A binder for this site on YcnE, a putative monooxygenase from Methanobrevibacter, had to reconcile different kinds of chemistry. Nonpolar side chains lay between helices and strands, bordered by charged residues and accessible backbone groups. Covering such a surface meant displacing water while leaving its polar groups with partners.

Target sequence: MIFVLAKMVIKNSRNNEFLKATENLIEKTRLETGNISYNLYADTEENNVFMMVEQWENNELLDKHLNTDHFKDFEEEVKDILAEEIDIRQYTVN

Starting sequence of the 90-residue helical minibinder: SREEEARILREIIEKIRELIRAVEEGDEERKERIFEEVAKLVRKIAKSDLLRRPAYRFMYLGVDVEAEKLRFFLGIFRALLREVERRIAQ

Structure prediction before any mutation:
Amino acid sequence: MIFVLAKMVIKNSRNNEFLKATENLIEKTRLETGNISYNLYADTEENNVFMMVEQWENNELLDKHLNTDHFKDFEEEVKDILAEEIDIRQYTVN
Amino acid sequence: SREEEARILREIIEKIRELIRAVEEGDEERKERIFEEVAKLVRKIAKSDLLRRPAYRFMYLGVDVEAEKLRFFLGIFRALLREVERRIAQ
């Protein structure tokens, strides 16, 4: 099992654009073979900071996710609204 | 800028070569250190229109990545460096 933590920091006043961009991403990702969970969390103290917490069956199915249209669409939609590079951490859990 | 992209790509390529060596030698401490260094560099190019897709794909790798996968990315980043350099010269 693979855990993914993707921390995203959004430019001031761009949160609604970001949240709208995640709607299709989340909906479609949860339908993918190999997705165990896919949940977006907001930082309660820093209102422009979000974390996607993901669980995947294996790296091959995660790789397939990165090539989907809904992931590619998300990448394009957020490229100009992120304040920083996305901080992604992956962990293998037994 | 394309000059900045080329500079960062050269550093990524050098560091991935070092990372492959650490993986193959089983040097876990050096592997973890170099992996973090490469990840930081790759995040810097993730906003580039040309480099965004391969950068994102690399960013999803874990520290337990195998040398074969790293060689795949080394090839991709070398090809991208050649393209960036070609655009600078144009």
């Amino acid at each position: 099992m693979i855990f993914v933590l993707a921390k995203m920091v959004i430019k001031n006043s761009r949160n609604n654009e970001f949240l709208k961009a995640t709607e299709n991403l989340i909906e479609k990702t949860r339908l993918e073979t190999g997705n165990i969970s896919y949940n977006l969390y907001a930082d309660t103290e820093e209102n422009n900071v979000f974390m996607m917490v993901e669980q995947w069956e294996n790296n091959e199915l995660l790789d397939k996710h990165l090539n989907t249209d809904h992931f590619k669409d998300f990448e394009e939609e957020v490229k100009d609204i992120l304040a920083e590079e996305i901080d992604i951490r992956q962990y293998t859990v037994n | 800028s394309r000059e900045e992209e080329a500079r960062i790509l050269r550093e990524i390529i050098e560091k991935i070569r070092e990372l492959i060596r650490a993986v193959e030698e089983g040097d876990e401490e050096r592997k973890e250190r170099i992996f973090e260094e490469v990840a930081k560099l790759v995040r810097k190019i993730a906003k580039s229109d040309l480099l965004r897709r391969p950068a994102y794909r690399f960013m999803y790798l874990g520290v337990d990545v195998e040398a074969e996968k790293l060689r795949f990315f080394l090839g991709i980043f070398r090809a991208l460096l050649r393209e960036v350099e070609r655009r600078i010269a144009q």

All structures and all shifts in binding were computed, and none was checked by experiment. Each design was compared with the best so far, called the reference.

The first design carried Y56K in helix 3, where the binder's Tyr56 had rested against target Phe71, Glu75 and Ile86. Predicted affinity was lower. No reliable bound arrangement emerged, perhaps because a flexible, charged lysine could not replace a ring on this partly nonpolar surface.

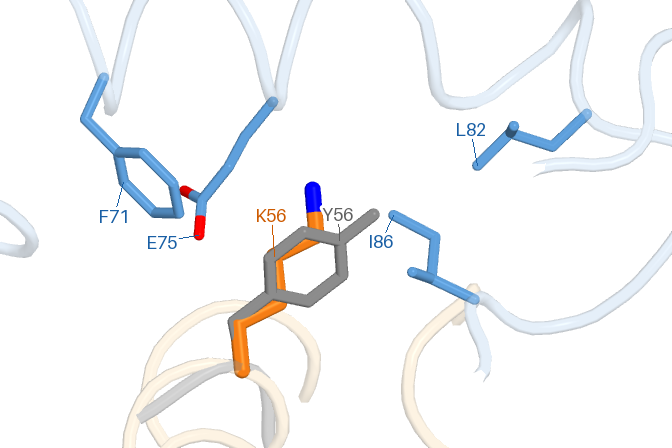
Y56K beside target Phe71, Glu75, Leu82 and Ile86, with the old side chain gray, the new one orange and target residues blue. Only one of the repeated predictions is pictured each time, with dashes for its possible hydrogen bonds; only those that persist from model to model count as bonds in the text.

V42A shortened the binder's Val42, a helix 2 residue with no lasting target contact. The substitution was expected to enhance affinity greatly, and this design became the reference. Ala42 also stayed clear of the target, but binder Arg43 traded its salt bridge to target Asp87 for one to Glu84 and hydrogen bonds to the backbone of Glu85 and Ile86. Binder Arg52 and Tyr56 left target Glu76 and Phe71, respectively. The smaller side chain may have let the helices settle differently against the site.

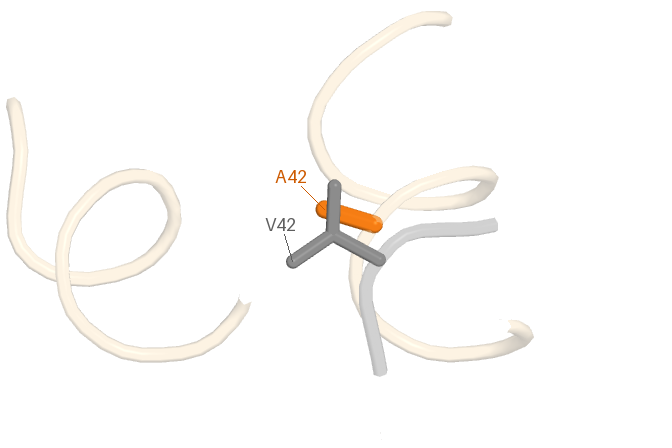
V42A, with no target residue near enough to show.

R53H replaced the binder's Arg53 in helix 3, which had formed a salt bridge with target Glu75, hydrogen-bonded to Asn67 and the Leu66 backbone, and lain against Lys72 despite their like charges. Predicted affinity was much lower. The complex could not be modelled with confidence; in this setting, histidine probably lacked the reach and charge to serve the same partners.

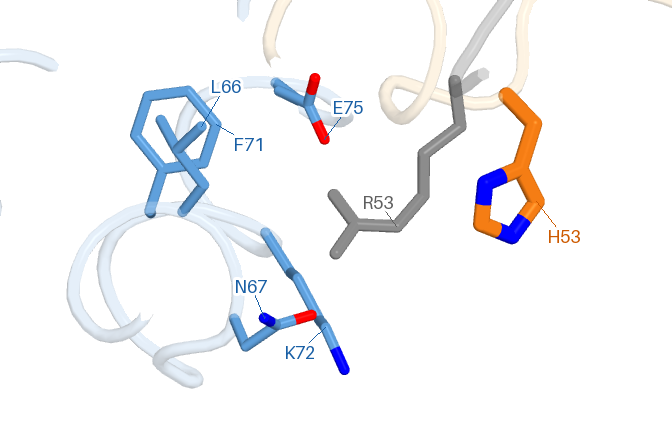
R53H with target Leu66, Asn67, Phe71, Lys72 and Glu75.

D64P and K69V were made together. The binder's loop residue Asp64 had hydrogen-bonded to target Thr92, while its Lys69, in helix 4, had only grazed target Asp63. The design was expected to be a far weaker binder, and its placement was uncertain. Lost polar groups or a loop constrained by proline could have been responsible.

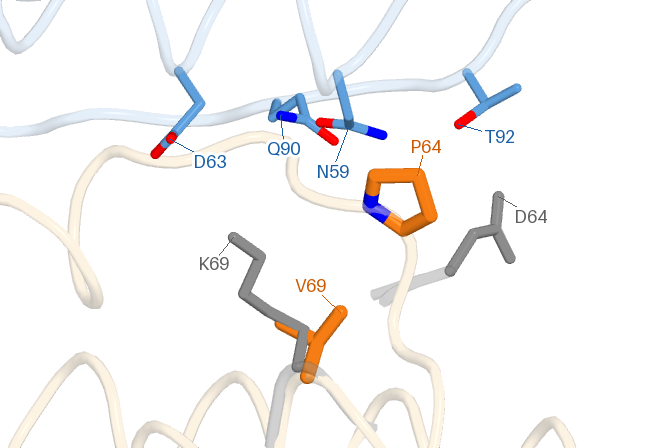
D64P and K69V with target Asn59, Asp63, Gln90 and Thr92.

R53V and Y56L altered both the binder's Arg53, with its polar network, and its Tyr56, which now hydrogen-bonded to target Glu85 and the Ile86 backbone while covering Ile86 and Ile88. Predicted affinity fell sharply. No convincing complex resulted, plausibly because neither aliphatic side chain could form hydrogen bonds, although their effects were not separated.

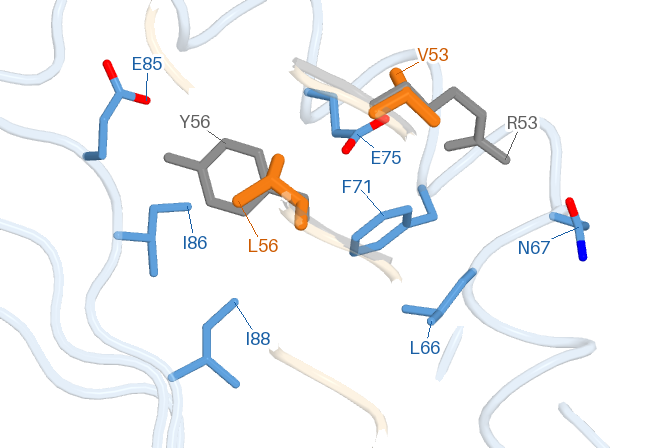
R53V and Y56L with target Leu66, Asn67, Phe71, Glu75, Glu85, Ile86 and Ile88.

R53H was next paired with Y60W. Binder Arg53 had bridged to target Glu75, and binder Tyr60 had nestled among target Val4, Leu62, Leu66, Phe71 and Ile88, with a backbone hydrogen bond to Gln90. The pair was expected to reduce affinity greatly and gave no dependable binding mode. Since R53H alone had done likewise, little could be inferred about tryptophan.

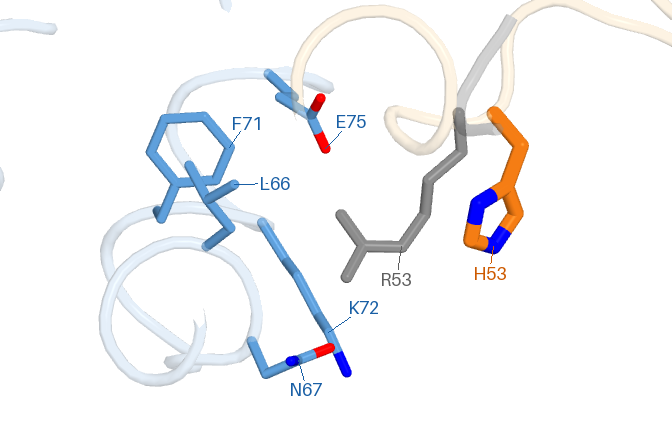
R53H from the paired design, with target Leu66, Asn67, Phe71, Lys72 and Glu75.

M59E changed the binder's Met59, in helix 3, which had leaned on target Ile88. A much weaker binder was predicted, with no well-defined position on the target. A carboxylate beside isoleucine would probably have shed water without gaining a compensating partner.

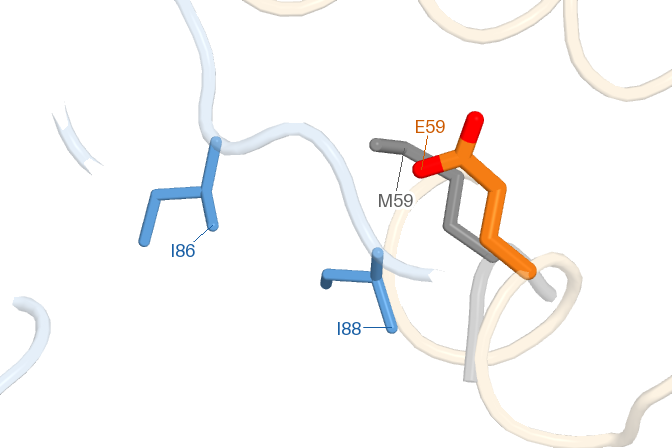
M59E with target Ile86 and Ile88.

E32R and R78E reversed the charges of binder Glu32 in helix 2 and Arg78 in helix 4, neither in steady contact with the target. Predicted affinity was higher, and both substitutions entered the reference. The new residues also remained outside the interface, while binder Glu36 lost its salt bridge to target Arg89 and binder Arg53 lost its hydrogen bonds to target Leu66 and Asn67. These contacts did not explain the gain.

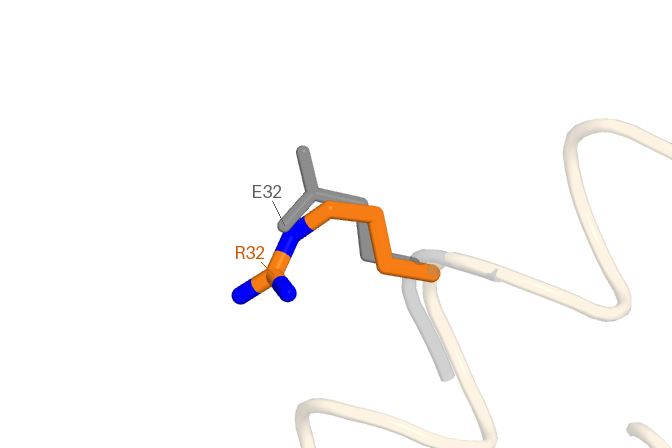
E32R, with no target residue near enough to show.

A46V enlarged the binder's Ala46, in helix 2, whose methyl group had touched target Glu85. This was expected to reduce affinity severely. The binder could no longer be placed reliably, suggesting that there was too little room for a branched side chain, or that valine suited the helix poorly.

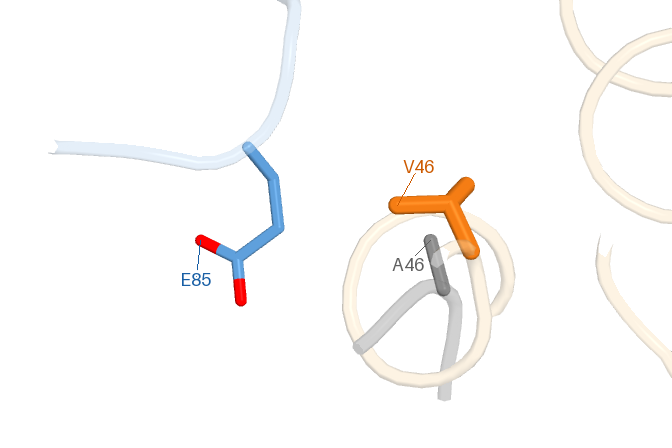
A46V with target Glu85.

A39H put an imidazole at the binder's Ala39, a helix 2 position without a persistent target contact. The design was expected to be a stronger binder and became the reference. His39 hydrogen-bonded to the backbone of target Ile88 and lay against Arg89. Binder Glu36 regained its salt bridge to that arginine, and binder Lys47 met target Glu85. Histidine apparently reached a strand that had been too distant for alanine.

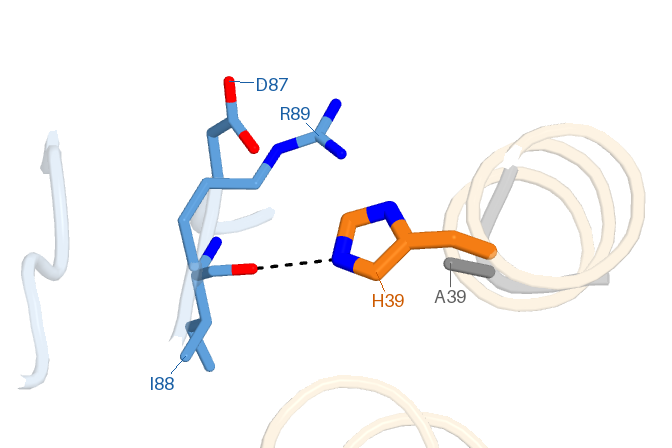
A39H with target Asp87, Ile88 and Arg89.

Y60L removed the ring of binder Tyr60 from the target pocket lined by Val4, Leu62, Leu66, Phe71 and Ile88. Predicted affinity was far lower, and the bound geometry was unresolved. Leucine, although nonpolar, probably lacked the length and flat shape to fill this space.

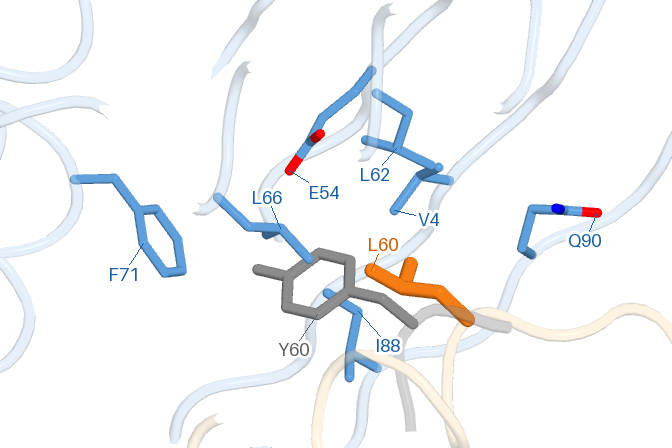
Y60L with target Val4, Glu54, Leu62, Leu66, Phe71, Ile88 and Gln90.

R53A truncated binder Arg53, which in this reference touched target Asn67, Lys72 and Glu75. A large loss of affinity was predicted. Ala53 made no steady contact, and binder Arg57 ceased to rest on target Leu66. A methyl group seemed too short to hold this edge of the site.

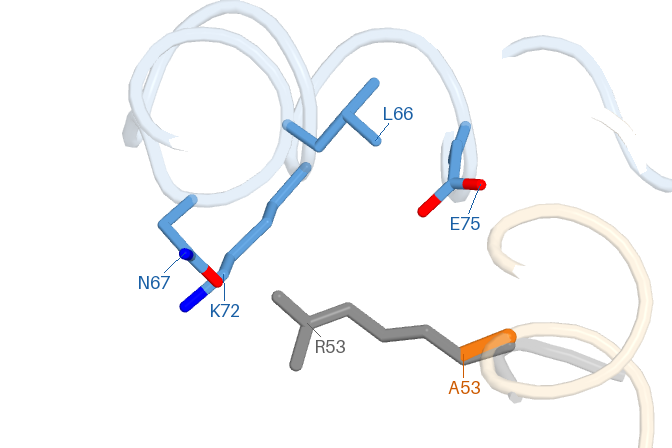
R53A with target Leu66, Asn67, Lys72 and Glu75.

K47R and M59Q changed binder Lys47, which had lain against target Glu85, and binder Met59, which now only brushed target Ile86, Asp87 and Ile88. Predicted affinity was much lower. Arg47 still touched Glu85 but approached the like-charged target Lys11, and Gln59 contacted Ile88. Binder Tyr56 lost its hydrogen bonds and met target Glu75, while binder Arg52 gained salt bridges to target Glu75 and Glu76. Repulsion, added polarity beside isoleucine and the lost bonds might all have contributed.

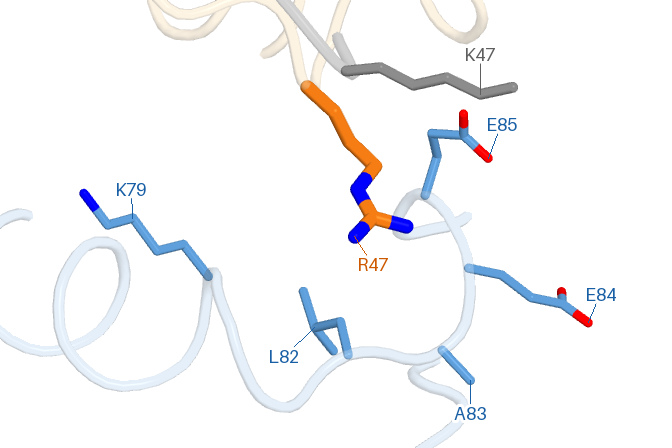
K47R with target Lys79, Leu82, Ala83, Glu84 and Glu85.

K47R was also combined with Y60W, altering the binder's contacts with target Glu85 and with the nonpolar pocket. The design was expected to be a far weaker binder and yielded no trustworthy complex. Tryptophan may have been too bulky, but neither substitution was tested alone.

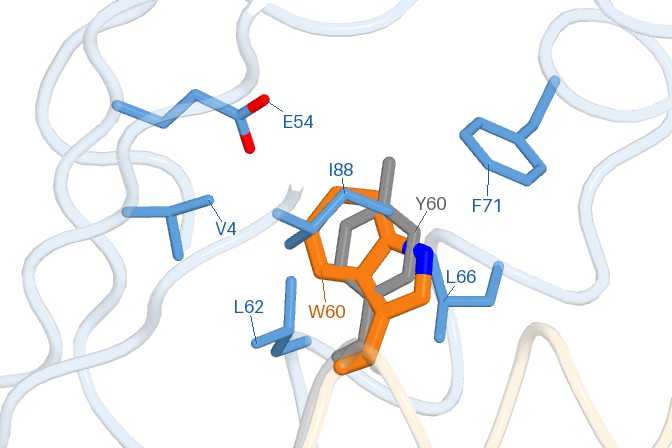
Y60W with target Val4, Glu54, Leu62, Leu66, Phe71 and Ile88.

K69H replaced binder Lys69, by now in a salt bridge with target Asp63. Predicted affinity dropped steeply. His69 had no stable target partner. Binder Arg57 left target Leu66 to pair with Asp63, and binder Arg53 took up the Leu66 backbone. This rearrangement apparently did not compensate for the missing lysine.

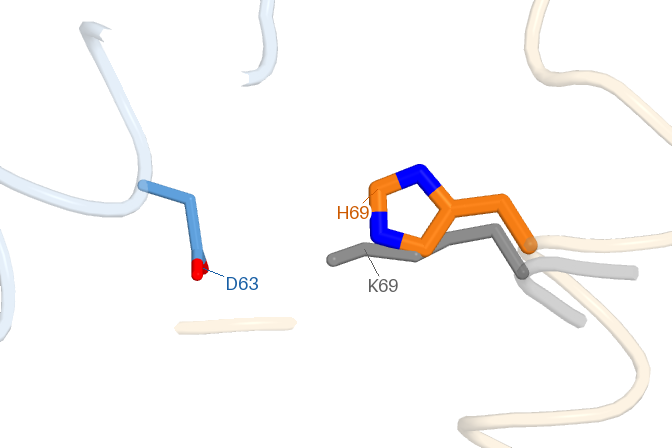
K69H with target Asp63.

I45V and R53H changed binder Ile45, in helix 2 and without a steady target contact, and binder Arg53, the partner of target Asn67, Lys72 and Glu75. Together they were expected to reduce affinity greatly. Val45 stayed off the target, and His53 kept the same partners, with a hydrogen bond replacing the salt bridge. Binder Arg43 lost target Glu84 and neared the like-charged Arg89, while binder Ala46 and Tyr56 lost target Glu85. The cost may therefore have been spread across the interface.

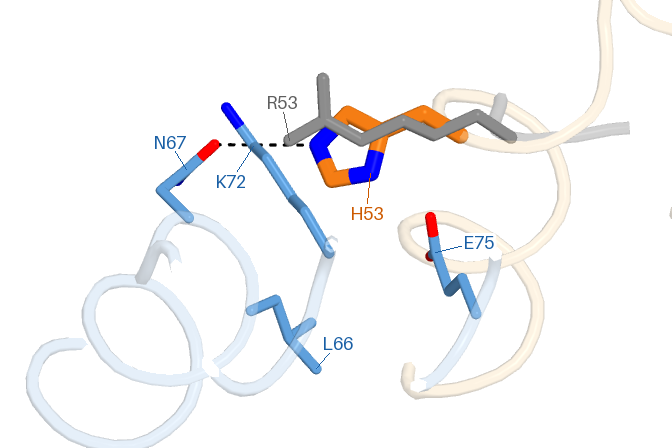
R53H with target Leu66, Asn67, Lys72 and Glu75.

R53H and Y56H placed histidines at binder Arg53, which had bridged to target Glu75, and binder Tyr56, which had engaged target Glu85, Ile86 and Ile88. Predicted affinity was essentially unchanged, and the reference was retained. Both histidines hydrogen-bonded to Glu75, with His53 also against target Phe71 and Lys72, and His56 against target Ile88. Binder Arg57 replaced Lys69 as the partner of target Asp63, and binder Asp64 bonded to target Thr92. The shared hold on Glu75 may explain why His53 was tolerated here but not in the designs that kept Tyr56.

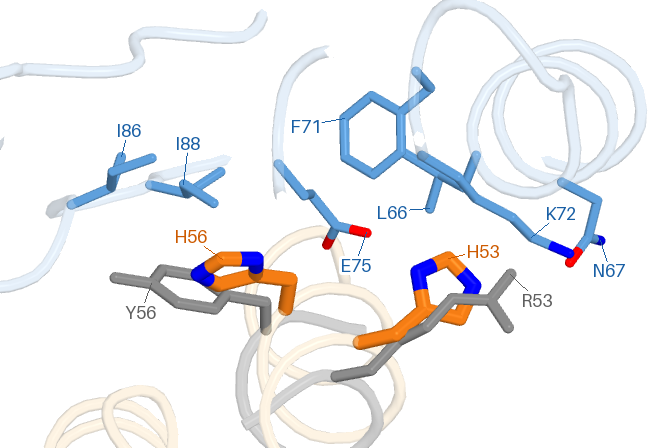
R53H and Y56H with target Leu66, Asn67, Phe71, Lys72, Glu75, Ile86 and Ile88.

The best design carried E32R, A39H, V42A and R78E. Its interface was modelled with confidence, and its predicted affinity was far higher than that of the starting design.

Final sequence: SREEEARILREIIEKIRELIRAVEEGDEERKRRIFEEVHKLARKIAKSDLLRRPAYRFMYLGVDVEAEKLRFFLGIFEALLREVERRIAQ

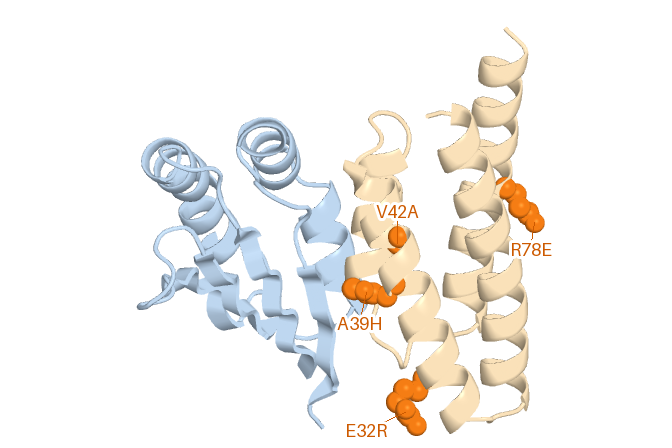
The final complex, with the target pale blue, the binder pale orange and the side chains that differ from the start as orange spheres.

The predictions favored a binder whose helix 3 covered the target's nonpolar center, with Tyr60 in the pocket, a nonpolar Met59 near target Ile88, and a ring capable of hydrogen bonding at position 56. At the rim they favored long basic side chains: binder Arg53 for target Glu75, Lys69 for target Asp63 and Arg43 for target Glu84. Histidine served at position 53 only alongside His56. On helix 2 they favored alanine at positions 42 and 46, and a histidine at 39 that reached the target's strand backbone. The paired charge reversals at 32 and 78 also helped, for no evident reason.

The predictions argued against lysine at binder position 56, glutamate at 59, leucine at 60, valine at 46, and shortening Arg53 or Lys69 on its own. Arg47, Gln59, Trp60 and Pro64 were also suspect in the binder, although they had appeared only in combinations.